# Nanobody mutants against a TonB family protein

The target was a TonB family protein from Hydrogenophaga.

Target sequence: MKAITVVAPDYPKWISKVHSGSVLIRFTINPLGLVTGVTPRPDDNPELVRLMTEALETWRFEPPLRDGKPTSVRMNLPFRFAVQ

Starting nanobody, numbered sequentially along the chain: QVQLQESGGGLVQAGGSLRLSCAASGGTSSIGDMAWFRQAPGKAREFAAGISLLFKTTDYEDSVKGRFTISRDNAKNTMYLQMNSLKPEDTAVYYCAAALLIQIGGRYRPENMDYWGKGTQVTVSS

A model of the two together, with the target as the first chain:
């Protein structure tokens, strides 16, 4: 599985002074290489989840393959938003 | 769990080159960012160069831009720092560092790195 477009969320300094911390987000890379099924933990900071989700929805991957055929891959990634 | 081992340091004349290596072992599949920091005598440990494995970006401290190149060989789990046109002010202990989490903001701050190597000395003479 290789990334084609992966861009960090827009996290301005003024937001970082009020909202920081880690979020754990599950998402699926579908057979077209698109991100679907973005699922945060219920207790994670909702503003950080919003920022990360907006970025994730723009991400693009090479279609993941299983035995040479396009498939879906489930991801569960921690993202750390640190004060800037 | 993750262990980082630097190599390639040494004594070199100004204008010369060195290539530092940082071999990573252990639970390396979770590493998101890797970086080189350096600490000159009597100074704070400072960011020199970094690489984001997910975002496929590199960053450099201004004083090393154009002279240093960070790269990674994923098959060997090894990060490199090619240092060209070395100056006496580049003299420092160079540390390899890695972060487990994918960093948004505050990337490459020492307090945000999860693992550190022991460091390798680079000495640049006149």
């Amino acid at each position: 599985m290789k990334a084609i477009t992966v861009v960090a969320p827009d996290y301005p300094k003024w937001i970082s002074k009020v909202h920081s911390g880690s979020v754990l987000i599950r998402f699926t890379i579908n057979p077209l290489g698109l991100v679907t099924g973005v699922t945060p933990r219920p207790d994670d900071n909702p503003e950080l989840v919003r920022l990360m989700t907006e970025a994730l929805e723009t991400w693009r991957f090479e279609p993941p393959l299983r035995d040479g055929k396009p498939t879906s891959v489930r991801m569960n990634l921690p993202f750390r938003f640190a004060v800037q | 769990q993750v262990q980082l081992q630097e190599s390639g340091g040494g004594l070199v004349q100004a204008g010369g080159s060195l290539r530092l290596s940082c071999a990573a072992s252990g639970g390396t599949s979770s590493i998101g960012d890797m970086a080189w920091f350096r600490q000159a005598p009597g100074k704070a440990r400072e960011f020199a160069a970094g690489i984001s494995l997910l975002f496929k970006t590199t960053d450099y401290e201004d004083s090393v831009k154009g002279r240093f190149t960070i790269s990674r060989d994923n098959a060997k789990n090894t990060m490199y720092l090619q240092m060209n046109s070395l100056k006496p002010e580049d003299t420092a202990v160079y540390y390899c560092a890695a972060a487990l989490l994918i960093q948004i903001g505050g990337r490459y701050r020492p307090e945000n790195m999860d693992y550190w190597g022991k460091g390798t000395q680079v000495t640049v003479s006149s």

All structures and binding outcomes described here were computed, and none was measured.

## The CDR2 and CDR3 contacts

The first mutant was F55L/L101I/I104T. Binder F55, in CDR2, had rested on target V6, V7 and A8, and L101, in CDR3, on target P78 and R80. Binder I104 had sat against target P9, Y11 and F81, with backbone hydrogen bonds to R80 and A82. Predicted affinity decreased sharply, and the starting sequence remained the working design. No reliable bound structure emerged, and the loss could not be assigned to one mutation.

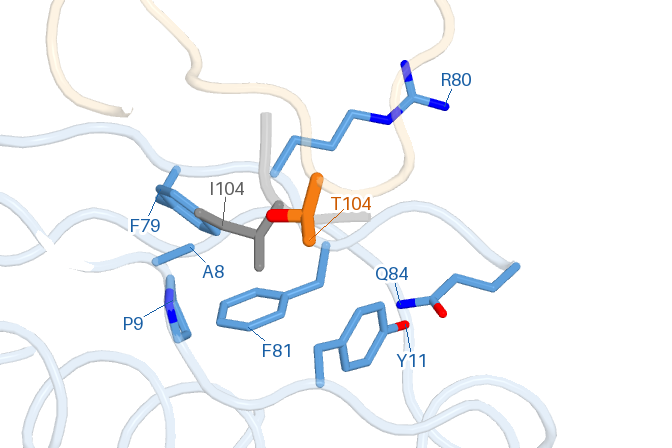
I104T near target P9, Y11 and F81, with the old side chain gray, the new one orange and target residues blue. Throughout, dashed lines are the polar contacts of just the one model drawn; the text follows the consensus of the predictions, so the two can differ.

I104K changed only the binder residue facing target P9, Y11 and F81. It was expected to hurt badly. The nanobody could not be placed with confidence, plausibly because a charged amine is costly to bury among nonpolar rings.

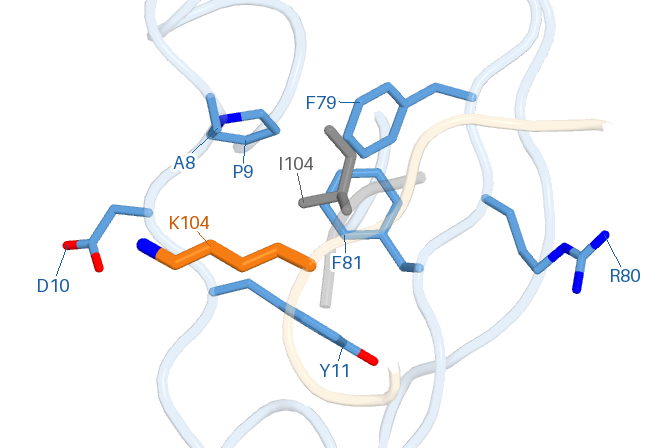
I104K with target P9, Y11, F79 and F81.

In L54F/F55G/G106I, binder L54 had touched target V6 and W59, F55 had covered target V6 to A8, and G106 had grazed target A82 to Q84. Predicted affinity decreased. F54 met target A3, W59 and F61, G55 made no lasting contact, and I106 reached target Q84. CDR2 had let go of the target's V6 loop, but the cost of that could not be separated from the added bulk at 54 and 106.

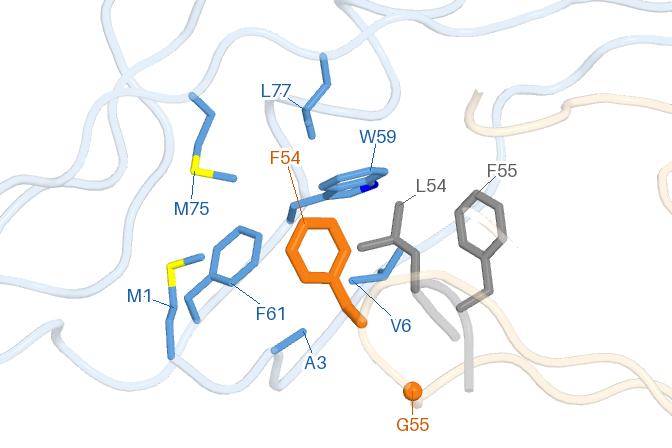
L54F and F55G with target A3, V6, W59 and F61.

## CDR3 along the target strand

I102F/R109Y/N112K came next. Binder I102 had lain against target L77 and F79, pairing its backbone with P78 and R80. Binder R109 had hydrogen-bonded to the backbone of target V83, and N112 to target R80. Predicted affinity was essentially unchanged, and the mutant was not kept. F102 preserved the pairing and added packing against target P78, while binder Q103 and I104 picked up target A82 and F79, respectively. Y109 had no stable partner, and K112 gave up the hydrogen bonds and put a positive charge beside target R80. Extra packing may have offset the polar losses.

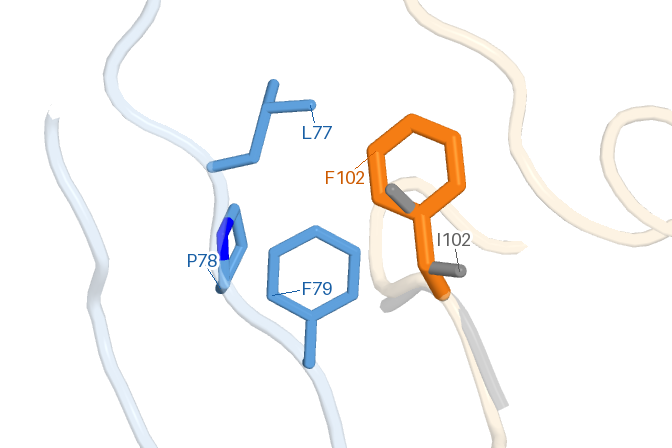
I102F with target L77, P78 and F79.

I102M/R109N/E111H replaced the same strand-pairing isoleucine and the arginine bonded to target V83, along with binder E111, which had no regular contact. The combination was expected to hurt. M102 retained target F79 and the backbone bond to R80 but lost L77 and the bond to P78. Neither N109 nor H111 engaged the target. Flexible methionine may have braced the strand less well than isoleucine or phenylalanine, though it was not tested alone.

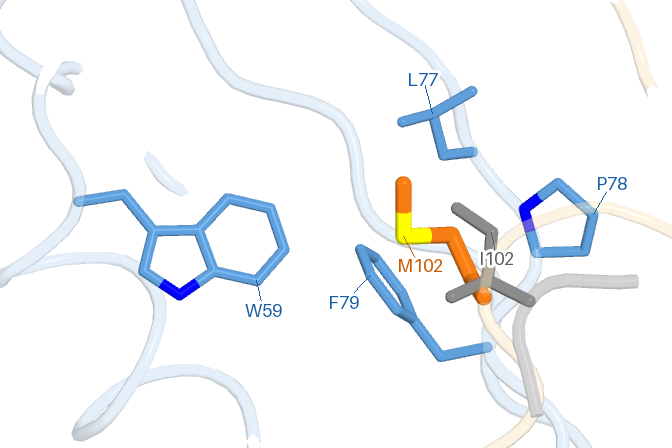
I102M with target W59, L77, P78 and F79.

L101A/I104S/G105F altered the binder leucine on target P78 and R80, the isoleucine on target P9, Y11 and F81, and a glycine that skimmed target Y11, A82 and Q84. A large decrease in predicted affinity followed. There was no trustworthy complex to inspect. Shrinking two hydrophobic side chains and crowding the glycine position were both possible causes.

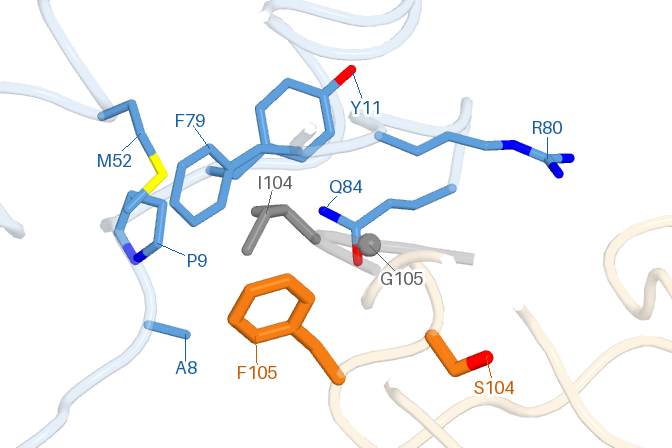
G105F and I104S near target P9, Y11 and Q84, with the mutant laid onto the working design's pose.

## CDR2 and the surroundings of target R80

F55G, on its own, removed the binder ring lying across target V6, V7 and A8. Predicted affinity increased, and this became the working design. G55 made no lasting contact, binder L54 lost target V6 and W59, and packing against target P78 passed from binder L101 to I102. These changes, mostly losses, did not explain the gain.

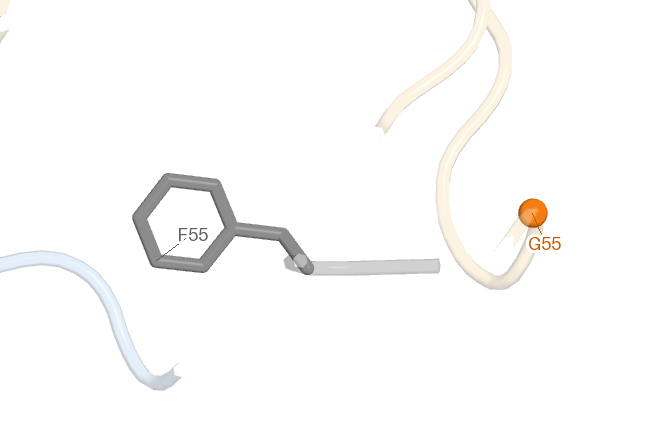
F55G, with the previous binder laid onto the new pose.

L100N/L101F/N112D changed three binder residues that by then made only glancing contacts: L100 with target R80, L101 with target V6 and W59, and N112 with target R80 and A82. The mutations were expected to help, and all three joined G55 in the working design. F101 packed against target P78 and R80, D112 formed a salt bridge with that arginine, and N100 only brushed target P78. Binder L54 regained target V6 and W59, and binder K56 reached V6 too. Meanwhile binder D114 lost its own salt bridge to target R80, and I102 its packing against target P78. An aromatic face and a carboxylate both suit arginine's flat, positive group, which may explain the gain, but no mutation was isolated.

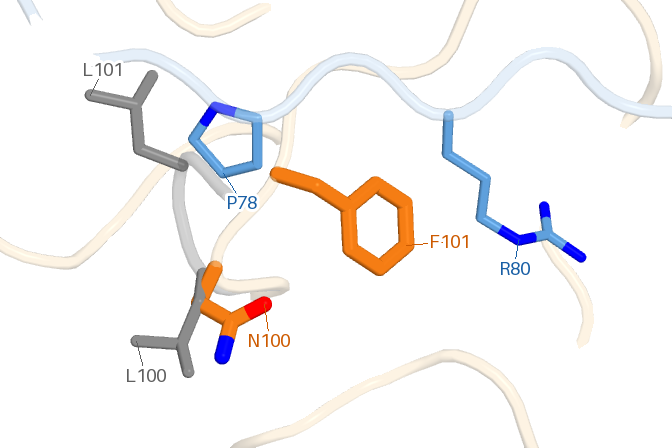
L101F and L100N with target P78 and R80, the previous binder laid onto the new pose.

## The hydrophobic patches and their edges

I104D put an acid where the binder isoleucine had contacted target P9, Y11, M52, F79 and F81. Predicted affinity decreased steeply. No dependable pose was found. As with lysine, the likely problem was a charge stripped of water on a largely nonpolar surface.

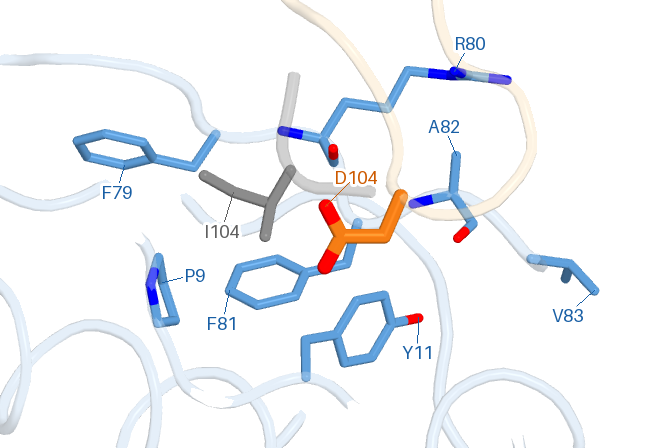
I104D near target P9, Y11, F79 and F81, with the mutant laid onto the working design's pose.

L54I moved the branch point of a binder side chain touching target M1, A3, V6, W59 and F61. It was expected to make little difference, and leucine stayed. I54 kept only target M1 and W59, and binder K56 left target V6, suggesting that the lost contacts contributed little.

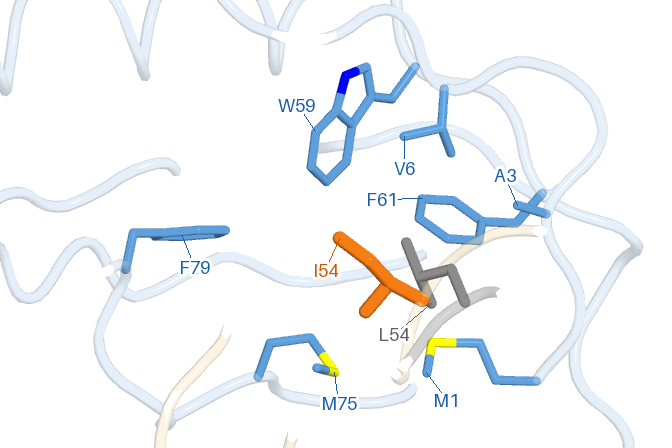
L54I with target M1, A3, V6, W59 and F61.

N100T exchanged a binder residue that had only brushed target P78. Predicted affinity held about level, so asparagine remained. Threonine made the same faint contact, consistent with a peripheral position that accepted either small polar group.

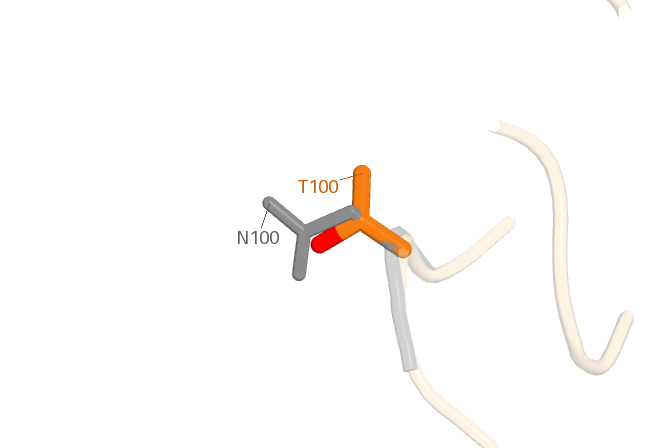
N100T in the binder, with no target residue near enough to draw.

I104F placed a larger hydrophobic residue where isoleucine had met target P9, Y11, M52, F79 and F81. It was expected to hurt. F104 kept both backbone hydrogen bonds but traded target Y11 for A8. Binder Q103 gained target R80, and K56 lost target V6. The ring apparently suited this surface better than a charge did, yet fitted less well than isoleucine.

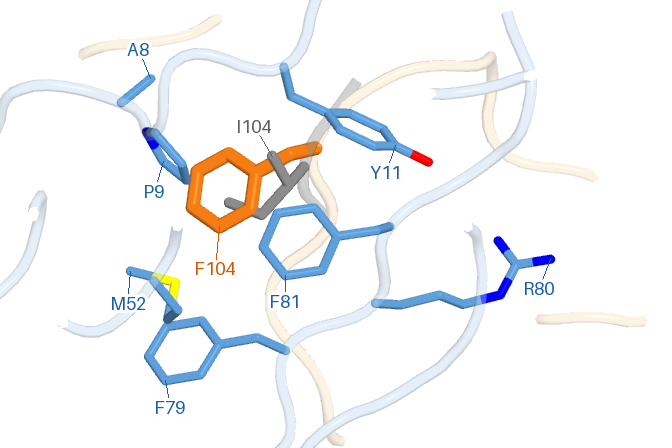
I104F with target A8, P9, Y11, M52, F79 and F81.

R109K replaced a binder arginine that now sat near the like charge of target R80. There was no appreciable change in predicted affinity, and arginine was retained. K109 had no persistent contact, and binder K56 lost target V6. Any repulsion between the two arginines was probably minor.

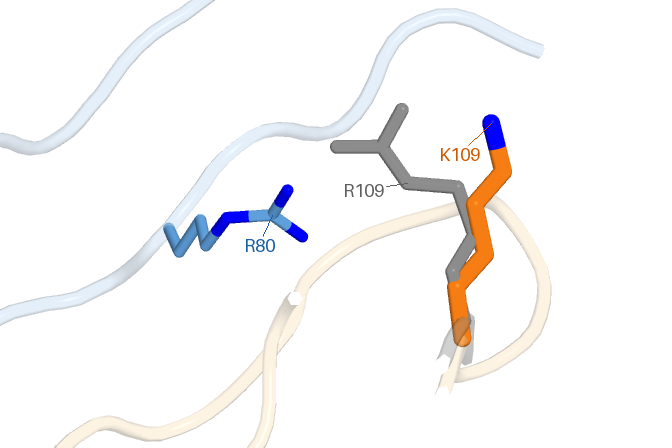
R109K beside target R80.

## The target's V6 to Y11 loop and the neighbouring strand

G55F returned phenylalanine to a binder position where glycine had no regular contact. Predicted affinity increased, and the mutant became the working design. F55 covered target V6, V7, A8 and W59, while binder K56 lost target V6 and I104 lost target M52. Burying this nonpolar patch probably helped. Since removing the same ring had been favorable earlier, its value seemed to depend on L100N/L101F/N112D, perhaps through how CDR3 seated the nanobody.

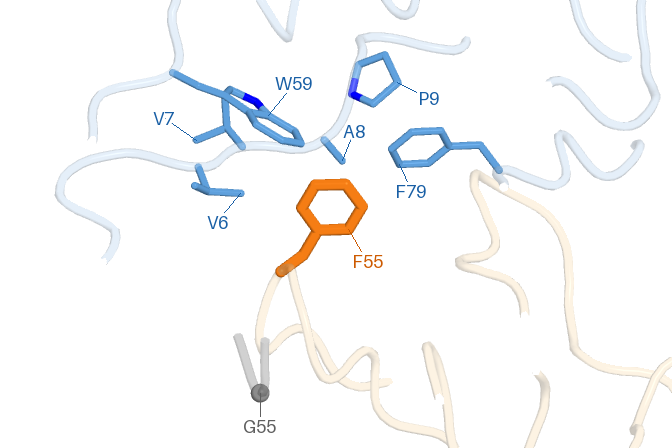
G55F with target V6, V7, A8 and W59, the previous binder laid onto the new pose.

F55L/G105V/G106Y changed that ring and two binder glycines, with G105 lightly touching target Y11, A82 and Q84, and G106 target A82 to Q84. The set was expected to hurt severely. L55 held only target V6 and W59, V105 pressed against target Y11, A82 and Q84, and Y106 found no stable partner. Binder L54, I102 and Q103 lost their packing against target V6, L77 and A82, respectively. Reduced CDR2 coverage and strain from replacing flexible glycines could each have contributed.

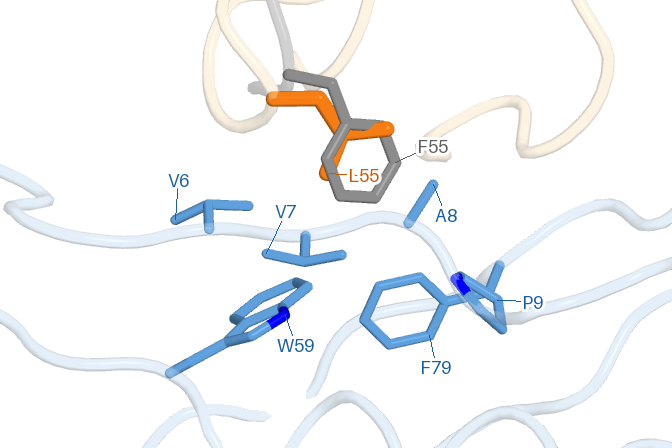
F55L with target V6, V7, A8 and W59.

In F55Y/F101P/I104T, binder F55 had covered target V6 to A8 and W59, F101 had met target P78 and R80, and I104 had contacted target P9, Y11, F79 and F81. Predicted affinity decreased greatly. The pose was unresolved, as with every mutant carrying a polar residue at 104. Proline could also have distorted the backbone beside binder I102, so the cause remained uncertain.

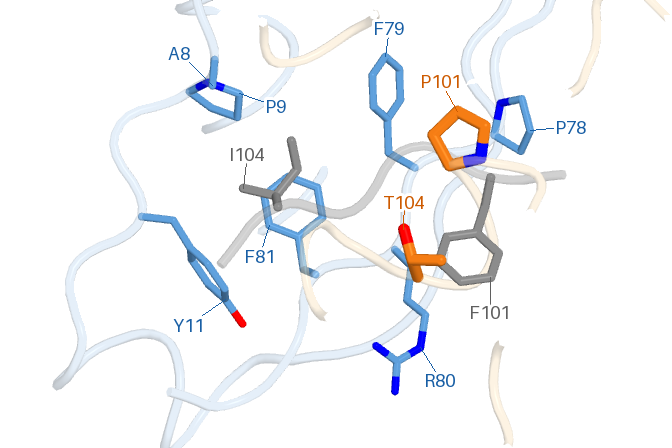
I104T and F101P near target P9, Y11 and P78 to F81, with the mutant laid onto the working design's pose.

I104F was then made with F55 present, replacing the isoleucine on target P9, Y11, F79 and F81. Predicted affinity decreased in this background too. F104 gained target A8 and M52 but lost Y11, and binder I102 lost target L77. Binder Q103 added packing against target R80, and G106 a backbone hydrogen bond to target A82. The repeated result suggested that shape at 104 mattered more than extra contacts.

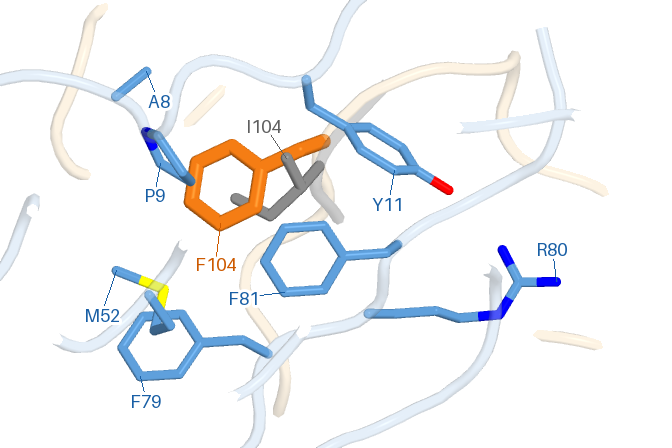
I104F among target A8, P9, Y11, M52, F79 and F81.

G105H added a side chain where the binder glycine had skimmed target Y11, A82 and Q84. It was expected to hurt. H105 lay against target Y11 and Q84, but target A82 lost both its backbone bond to binder I104 and its packing with binder Q103. Making room for histidine probably disturbed the end of the strand pairing.

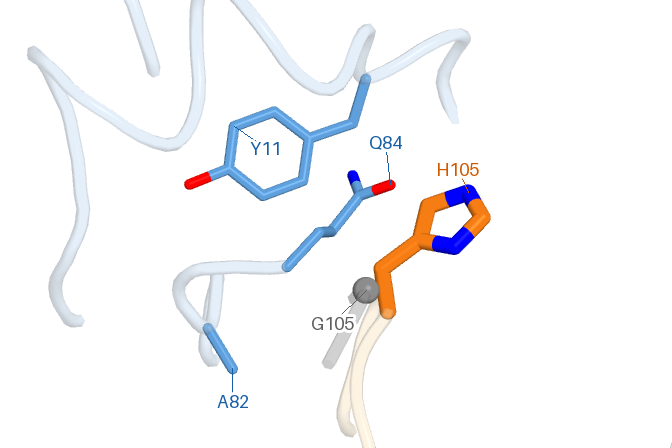
G105H with target Y11, A82 and Q84.

## The whole interface

The best design was the one produced by G55F, which differed from the start by L100N/L101F/N112D. Its predicted affinity was far higher than that of the starting nanobody, and its interface was modelled with confidence.

Final sequence: QVQLQESGGGLVQAGGSLRLSCAASGGTSSIGDMAWFRQAPGKAREFAAGISLLFKTTDYEDSVKGRFTISRDNAKNTMYLQMNSLKPEDTAVYYCAAANFIQIGGRYRPEDMDYWGKGTQVTVSS

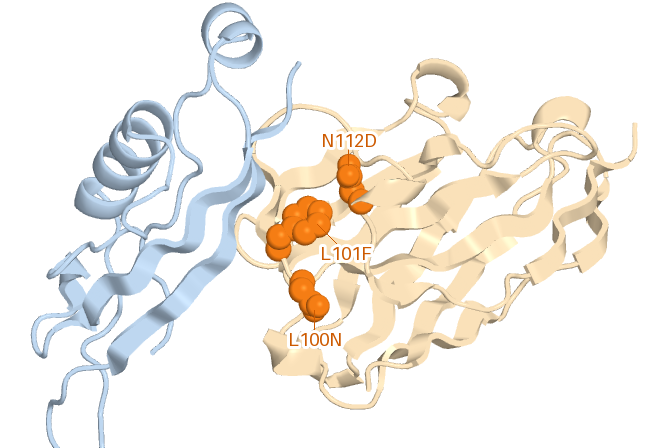
The final complex, with the target pale blue, the binder pale orange and the side chains that differ from the start as orange spheres.

The predictions favored a CDR3 that paired with the target's P78 to A82 strand through the backbones of binder residues 102 and 104. Isoleucine was the best residue tried at 104, against target P9, Y11, F79 and F81. Position 102 suited a hydrophobic side chain over target L77 and F79, with phenylalanine tolerated in one combination. Around target R80, the favored arrangement was aromatic F101 with acidic D112, tested together with N100. With those in place, the predictions preferred phenylalanine at binder 55, over target V6 to A8 and W59, and leucine or isoleucine at 54. Binder positions 100 and 109 tolerated conservative swaps.

The predictions argued against a charge or a phenyl ring at binder 104 and, from combined mutants only, against small polar residues there. They also favored keeping glycine at 105 and, less certainly, at 106, since every mutant with a larger residue at either position had lower predicted affinity.